# Nanobody edits at the surface of a YacL family protein

A tryptophan on a β-strand was the most distinctive residue of this site on the target, a YacL family protein from Pseudoalteromonas. Its strand led into a short loop and lay beside a helix rich in charged side chains. All structures and shifts in binding described here came from computation, and none from experiment.

Target sequence: MEYQFIRDPIAGLKVRISDEQALIARWLNEELDKSEVAELVARCHMMTKGQPAWVRLGNEIRFTLNADEALFEAHALFQEGDDISQYADDALELDDHGLVAGCGFEDFVALLMAWQAFIAGK

Starting nanobody: QVQLQESGGGLVQAGGSLRLSCTASGRTSSINVMGWFRQAPGKDREFVAAIKWSGGLTDNAGSVKGRFTISRDNAKNTVYLQMNSLKPEDTAVYYCAAWEKIRVIEVDTVDYWGQGTQVTVSS

Modelled complex:
Amino acid sequence: MEYQFIRDPIAGLKVRISDEQALIARWLNEELDKSEVAELVARCHMMTKGQPAWVRLGNEIRFTLNADEALFEAHALFQEGDDISQYADDALELDDHGLVAGCGFEDFVALLMAWQAFIAGK
Amino acid sequence: QVQLQESGGGLVQAGGSLRLSCTASGRTSSINVMGWFRQAPGKDREFVAAIKWSGGLTDNAGSVKGRFTISRDNAKNTVYLQMNSLKPEDTAVYYCAAWEKIRVIEVDTVDYWGQGTQVTVSS
Repeated sequence: MEYQFIRDPIAGLKVRISDEQALIARWLNEELDKSEVAELVARCHMMTKGQPAWVRLGNEIRFTLNADEALFEAHALFQEGDDISQYADDALELDDHGLVAGCGFEDFVALLMAWQAFIAGK
Repeated sequence: QVQLQESGGGLVQAGGSLRLSCTASGRTSSINVMGWFRQAPGKDREFVAAIKWSGGLTDNAGSVKGRFTISRDNAKNTVYLQMNSLKPEDTAVYYCAAWEKIRVIEVDTVDYWGQGTQVTVSS
């Protein structure tokens, strides 16, 4: 996963992540405050296999975490009449337009810890 | 302070339906997420469903997906759990939960609990 931390004079502290993971950057930039990042880092260190996934319902993005991966799903996937299960057949797939992103658990934890250090002024 | 009051529990035959309600009172403007957990005898309290107060994002536990629907009425400070196709394994005390901050949804992060309402599904 390729990402760049940015100190923007107007927009503040941001991360940019390319292509398929851009939704993860939006989540970090817009949905988590500093205390939430710290809490989530601590919870990641206690994650074990076989536990039920942890879910966070954000303003725009549903976040799901288990011991294998992190999944990010934008609100537009949950609008009335757009049940994605109806379109999961081989012949039909919804164009996600950046509405879904994900990464492996270890990549996610590394990213989250780096973000925590960056927003703390490191 | 936020207080949560559940209603709508009871006895129902397998395959039947119930609708639970949970009304919040007190400092309800501070609530960001509401939801339901359940606890069967001898088991840990487990997540059932949750809804983001603004925007309407939801999540349902895999065991109830497609059978239970969570919804909200913001004017009444009330969340509903519509439970269809009930099974004996759905028998539990159902607890309303509220979060003031957006957090990972689990027992340890809940800010306010209701007293619980019994749901019993007979075979």

At the start, the binder's CDR3 lay along target residues W54 to G58 and formed salt bridges with E39 and R43 on the helix. CDR2 covered the target's loop and reached its R62, H75 and F78. Each trial edited the best design so far, called the parent.

## 1. T58I

With T58I in CDR2, the design was expected to be a weaker binder. The threonine had hydrogen-bonded through its backbone to target R62, whereas the variant could not be placed reliably. Isoleucine has the same backbone, so its larger, nonpolar side chain may have been the difficulty.

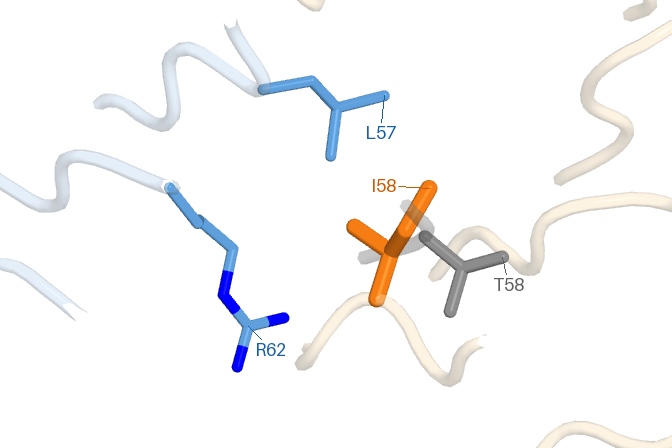
T58I near target L57 and R62, with the old side chain in gray, the new one in orange and target residues in blue. These views use one predicted model apiece and draw its polar contacts as dashes; the description keeps to bonds found in a majority of the models.

## 2. E106D

E106D in CDR3 was expected to give a stronger binder and was carried forward. Aspartate kept the salt bridge to target R43 but gave up packing against target W54, while binder L57 gained contact with target R62. The shorter acid may have held the charge pair with less flexibility.

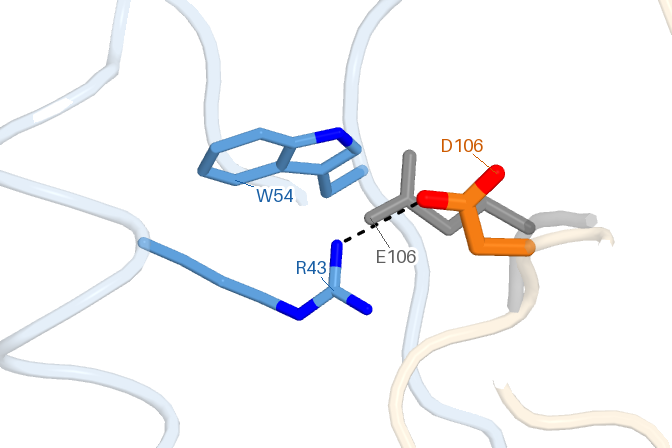
E106D beside target R43 and W54.

## 3. K101R

Predicted binding was about the same after K101R in CDR3, and the parent stayed. Lysine had formed a salt bridge with target D33 and a hydrogen bond with target S35. Arginine found no lasting partner, suggesting that those contacts contributed little.

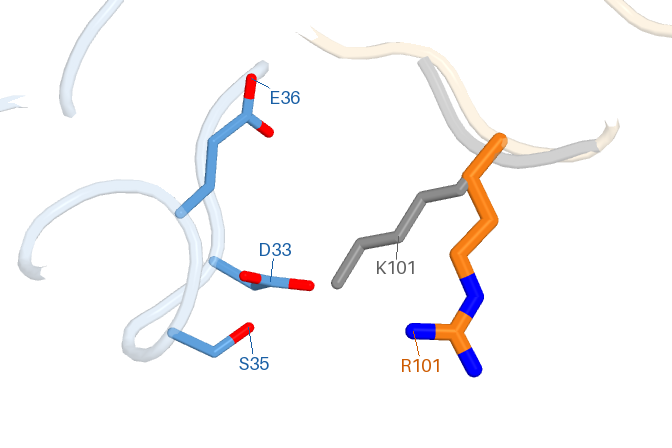
K101R with target D33, S35 and E36.

## 4. I102F

The CDR3 edit I102F was expected to produce a weaker binder. Isoleucine had rested against target R56 and G58, while phenylalanine kept R56 but exchanged G58 for E36. The large ring possibly fitted less well beside the strand.

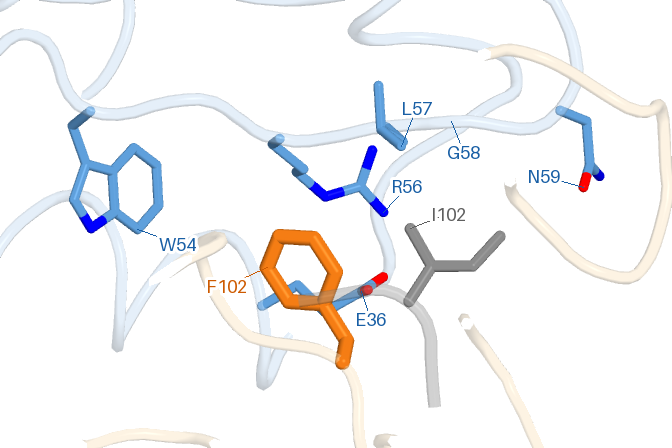
I102F among target E36, W54 and R56 to N59.

## 5. K52N

The variant carrying K52N in CDR2 was expected to be a stronger binder and became the parent. Like lysine, asparagine packed against target L57 and hydrogen-bonded to target N59, but it also bonded to the backbone of target L57 and G58. Its short amide appeared well matched to the exposed peptide groups there. Binder D59 also gained contact with target L57.

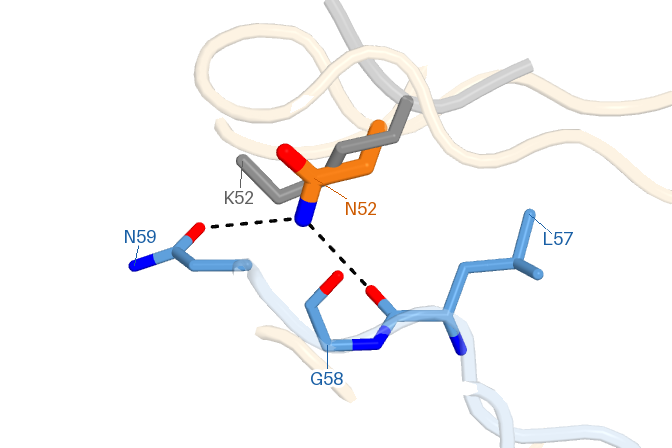
K52N at target L57, G58 and N59.

## 6. N52L

N52L, at the same position, was expected to make a much weaker binder. No dependable pose emerged. Leucine is close to asparagine in size but cannot form side-chain hydrogen bonds, which probably left the target's loop without a polar partner.

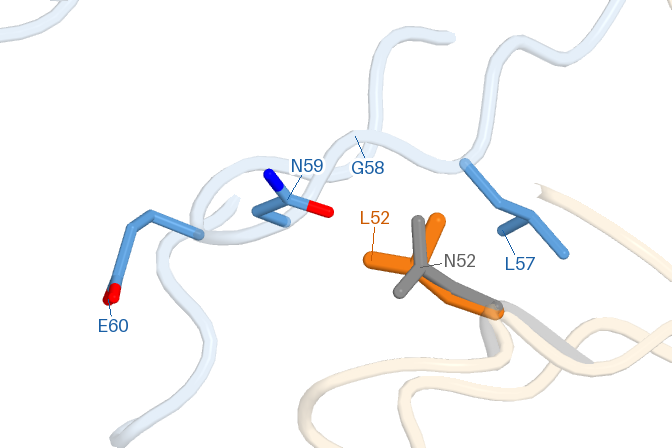
N52L, superimposed on the parent's pose, with target L57 to E60.

## 7. R103Y

A much weaker binder was expected from R103Y in CDR3. The salt bridge to target E39 gave way to packing against target V55 and L57. CDR2 also lost hydrogen bonds to target N59 and H75, so removing the charge pair may have unsettled the wider interface.

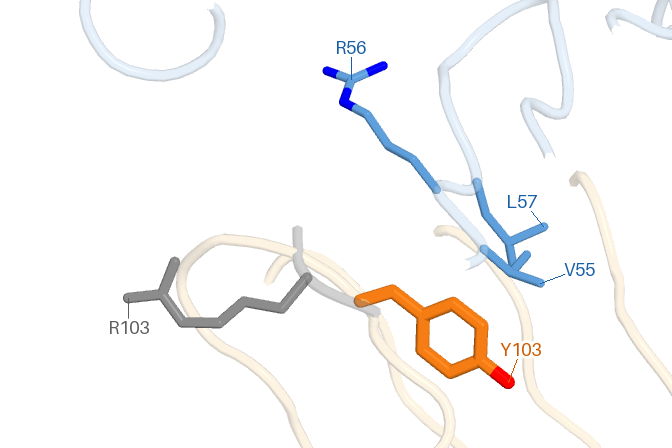
R103Y with target V55, R56 and L57, the parent superimposed on the new pose.

## 8. I102P

I102P in CDR3 left expected binding essentially unchanged and was not kept. Proline preserved the packing against target R56 and G58 and added a backbone hydrogen bond to R56, while binder D108 lost its salt bridge to target R43. A compact ring seemed acceptable where phenylalanine was not.

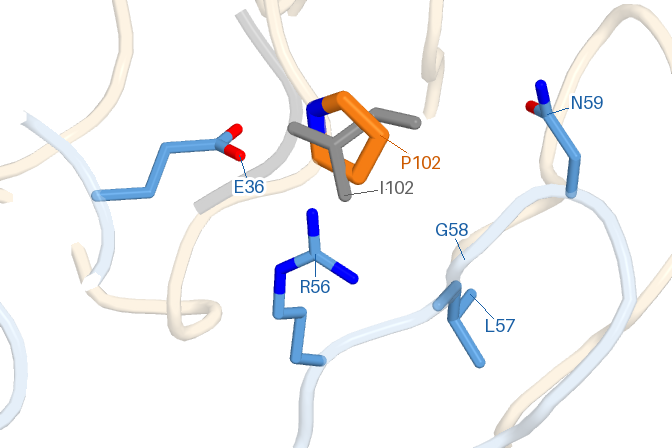
I102P near target E36 and R56 to N59.

## 9. V33Q and S54L

Together, V33Q in CDR1 and S54L in CDR2 were expected to give a binder comparable to the parent, which was retained. Before and after, binder position 33 only grazed target L57, and position 54 only grazed target N59. Elsewhere, binder L57 gained contact with target L57, but binder I102 parted from target G58 and binder D108 from target R43.

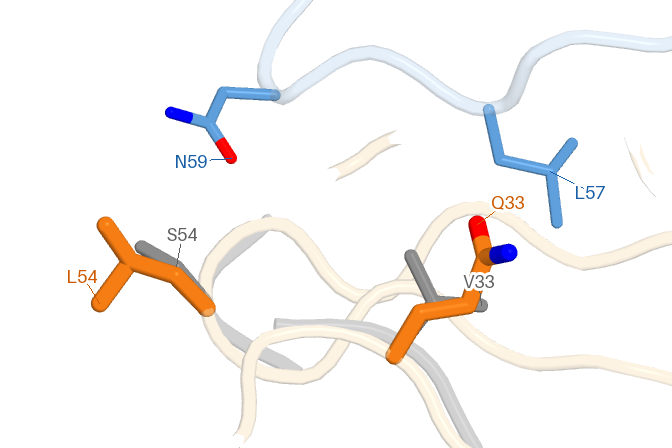
V33Q and S54L with target L57 and N59.

## 10. R103A and T109E

With R103A and T109E in CDR3, the design was expected to be a far weaker binder. Alanine lost the bridge to target E39 and settled against target W54 and R56, bonding to the latter backbone to backbone. The new glutamate paired with target R43, while binder D106 and D108 both lost that partner. This trial alone could not separate the two edits.

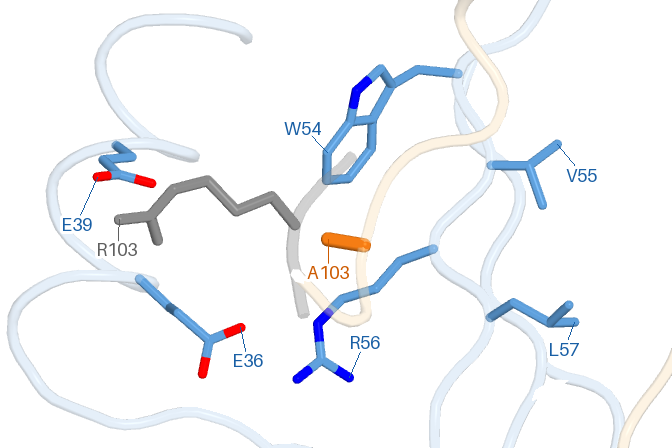
R103A with target E36, E39 and W54 to L57.

## 11. V33A

V33A in CDR1 was expected to yield a much weaker binder. Valine had only brushed target L57, and alanine made no stable contact. However, binder N52 lost its hold on target L57 and shifted its hydrogen bond with target N59 to that residue's backbone. Since glutamine had been tolerated, position 33 may have needed enough bulk to support N52.

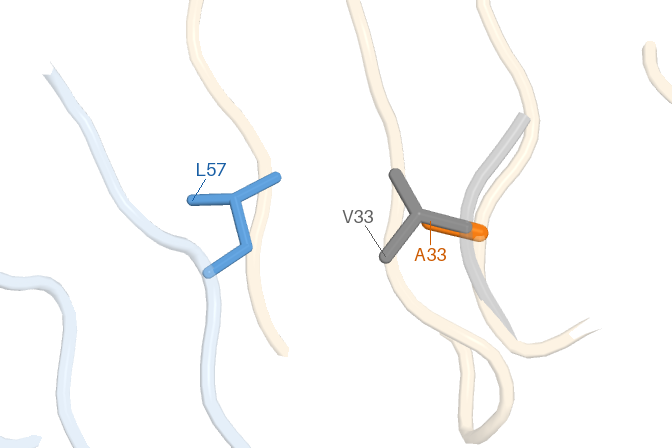
V33A beside target L57.

## 12. I51S and D106R

Combining I51S in CDR2 with D106R in CDR3 gave what was expected to be a far weaker binder. Isoleucine had lightly touched target L57 and aspartate had paired with target R43, but the variant had no reliable pose. Repulsion between arginines and lost support for CDR2 were both plausible, and neither edit was tested alone.

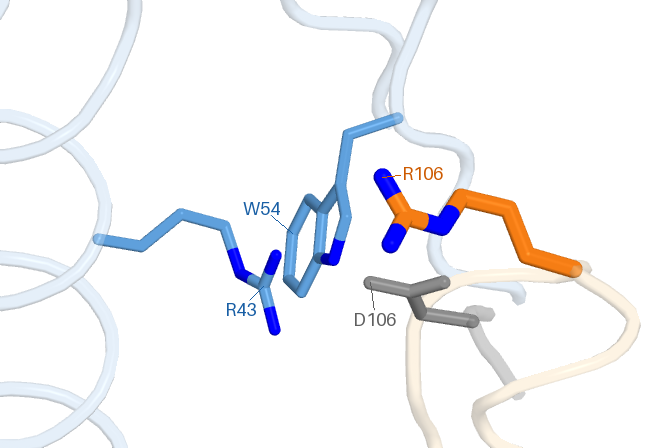
D106R with target R43 and W54.

## 13. L57R

The design with L57R in CDR2 was expected to be a much weaker binder. The binder's leucine had nestled among target E60, I61, R62, H75 and F78, whereas the variant's placement was uncertain. A long, positive side chain probably suited neither this partly nonpolar patch nor the nearby target R62.

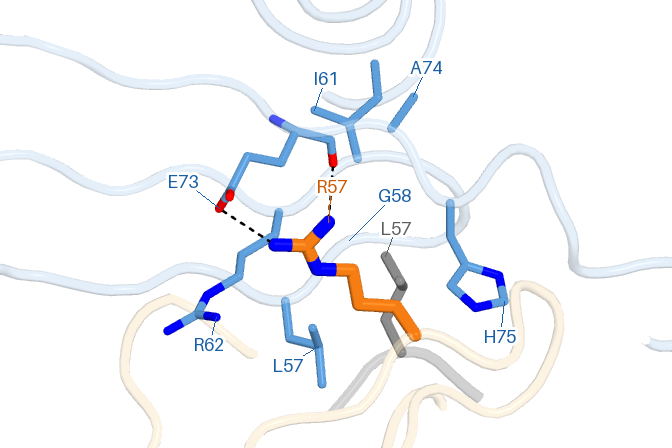
Binder edit L57R among target L57, G58, I61, R62 and E73 to H75.

## 14. T109E

On its own, T109E was expected to make a weaker binder. Threonine had scarcely reached target E39 and R43, while glutamate bridged to R43. Binder D108 lost that bridge and binder I102 lost target G58, but the same losses were tolerated in trial 9, so repulsion from target E39 may have mattered more. The larger decline in trial 10 suggested that R103A carried its own cost.

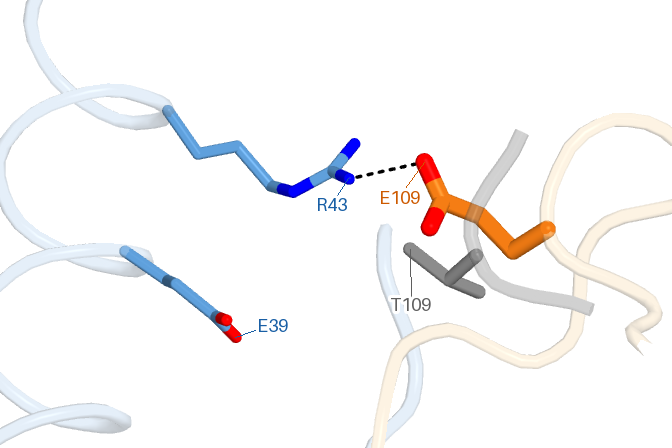
T109E near target E39 and R43.

## 15. T58S and V107E

T58S in CDR2 with V107E in CDR3 was expected to bind about as well as the parent, and neither edit was kept. Serine preserved the backbone hydrogen bond to target R62, and binder position 107 had no persistent contact in either form. Alongside trial 1, this suggested a preference for a small polar residue at binder position 58.

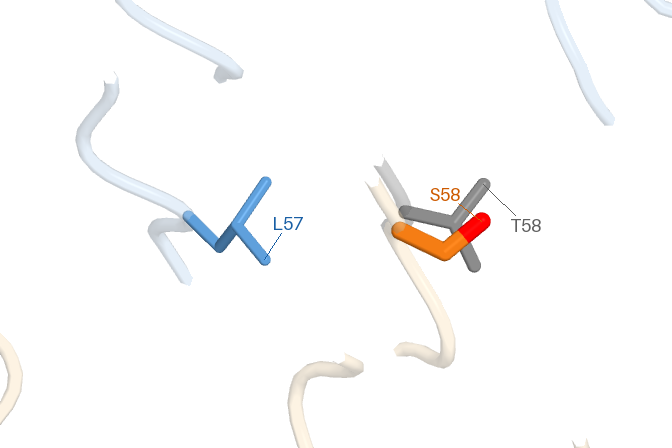
T58S near target L57.

## 16. S54T and D59M

The CDR2 pair S54T and D59M was expected to produce a much weaker binder. Binder position 54 remained in marginal contact with target N59. Methionine kept the aspartate's packing against target V55 but lost target L57. These modest changes did not explain so large a decline, and neither edit was isolated.

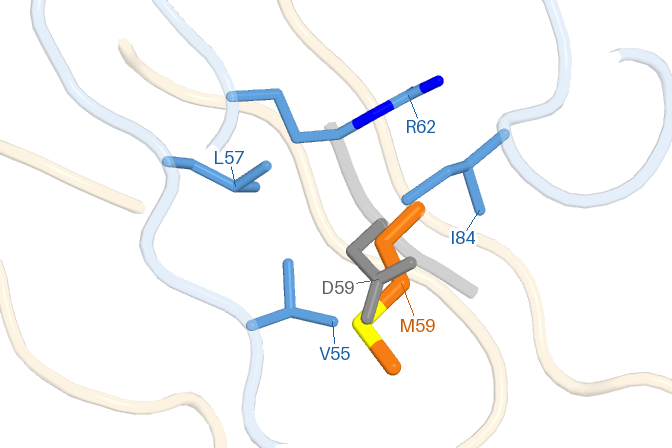
D59M with target V55, L57, R62 and I84.

## 17. L57T

A weaker binder was expected after L57T in CDR2. Threonine hydrogen-bonded to the backbone of target G58 and still touched target E60 and H75, but no longer reached I61, R62 or F78. The new bond apparently did not compensate for the lost packing.

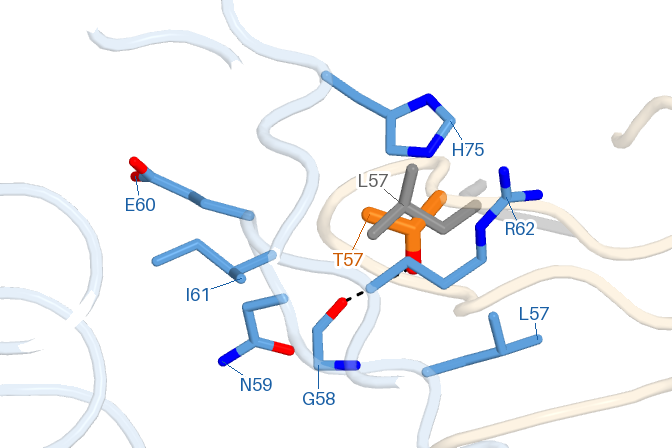
Binder edit L57T with target L57 to R62 and H75.

## 18. G55S and L57M

With G55S and L57M in CDR2, the design was expected to be a stronger binder, and both edits were kept. Serine packed against target N59 and H75, replacing glycine's backbone hydrogen bond to H75. Methionine retained target E60, I61, R62 and H75 and traded F78 for target L57, against which binder N52 no longer packed. A flexible nonpolar chain plausibly suited this patch, although the gain could be assigned only to the pair.

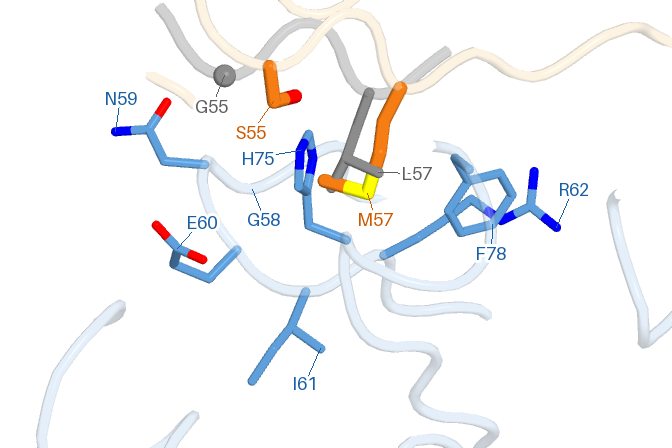
G55S and L57M among target G58 to R62, H75 and F78.

## What the target favored

The best design carried K52N, G55S, L57M and E106D. It was expected to be a much stronger binder than the starting nanobody, with moderate confidence in its modelled interface.

Final sequence: QVQLQESGGGLVQAGGSLRLSCTASGRTSSINVMGWFRQAPGKDREFVAAINWSSGMTDNAGSVKGRFTISRDNAKNTVYLQMNSLKPEDTAVYYCAAWEKIRVIDVDTVDYWGQGTQVTVSS

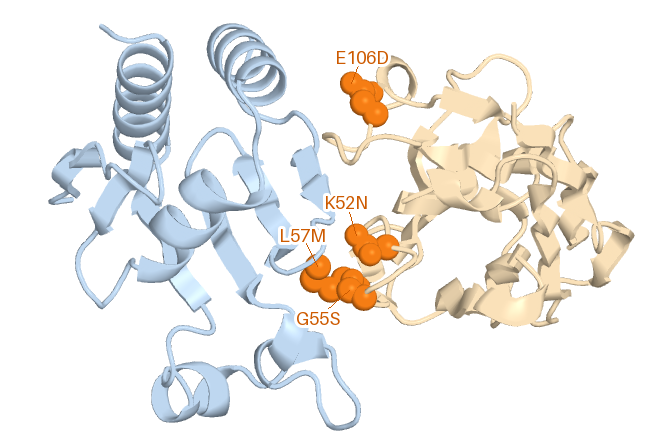
The final complex, with the target in pale blue, the binder in pale orange and side chains that differ from the start as orange spheres.

In the binder's CDR2, the predictions favored asparagine at 52 to hydrogen-bond with the target's loop, a sizeable nonpolar residue at 57 (best as methionine alongside S55), and threonine or serine at 58. In CDR3, they favored a compact nonpolar residue at 102, arginine at 103 opposite target E39, and aspartate at 106 opposite target R43. Binder V104 packed against target W54 and binder I105 paired with the backbone of target V55, though neither was varied.

The predictions disfavored replacing binder R103, or placing alanine at binder position 33, leucine at 52, arginine or threonine at 57, isoleucine at 58, phenylalanine at 102 or glutamate at 109. They also argued against I51S with D106R and S54T with D59M, each judged only as a pair.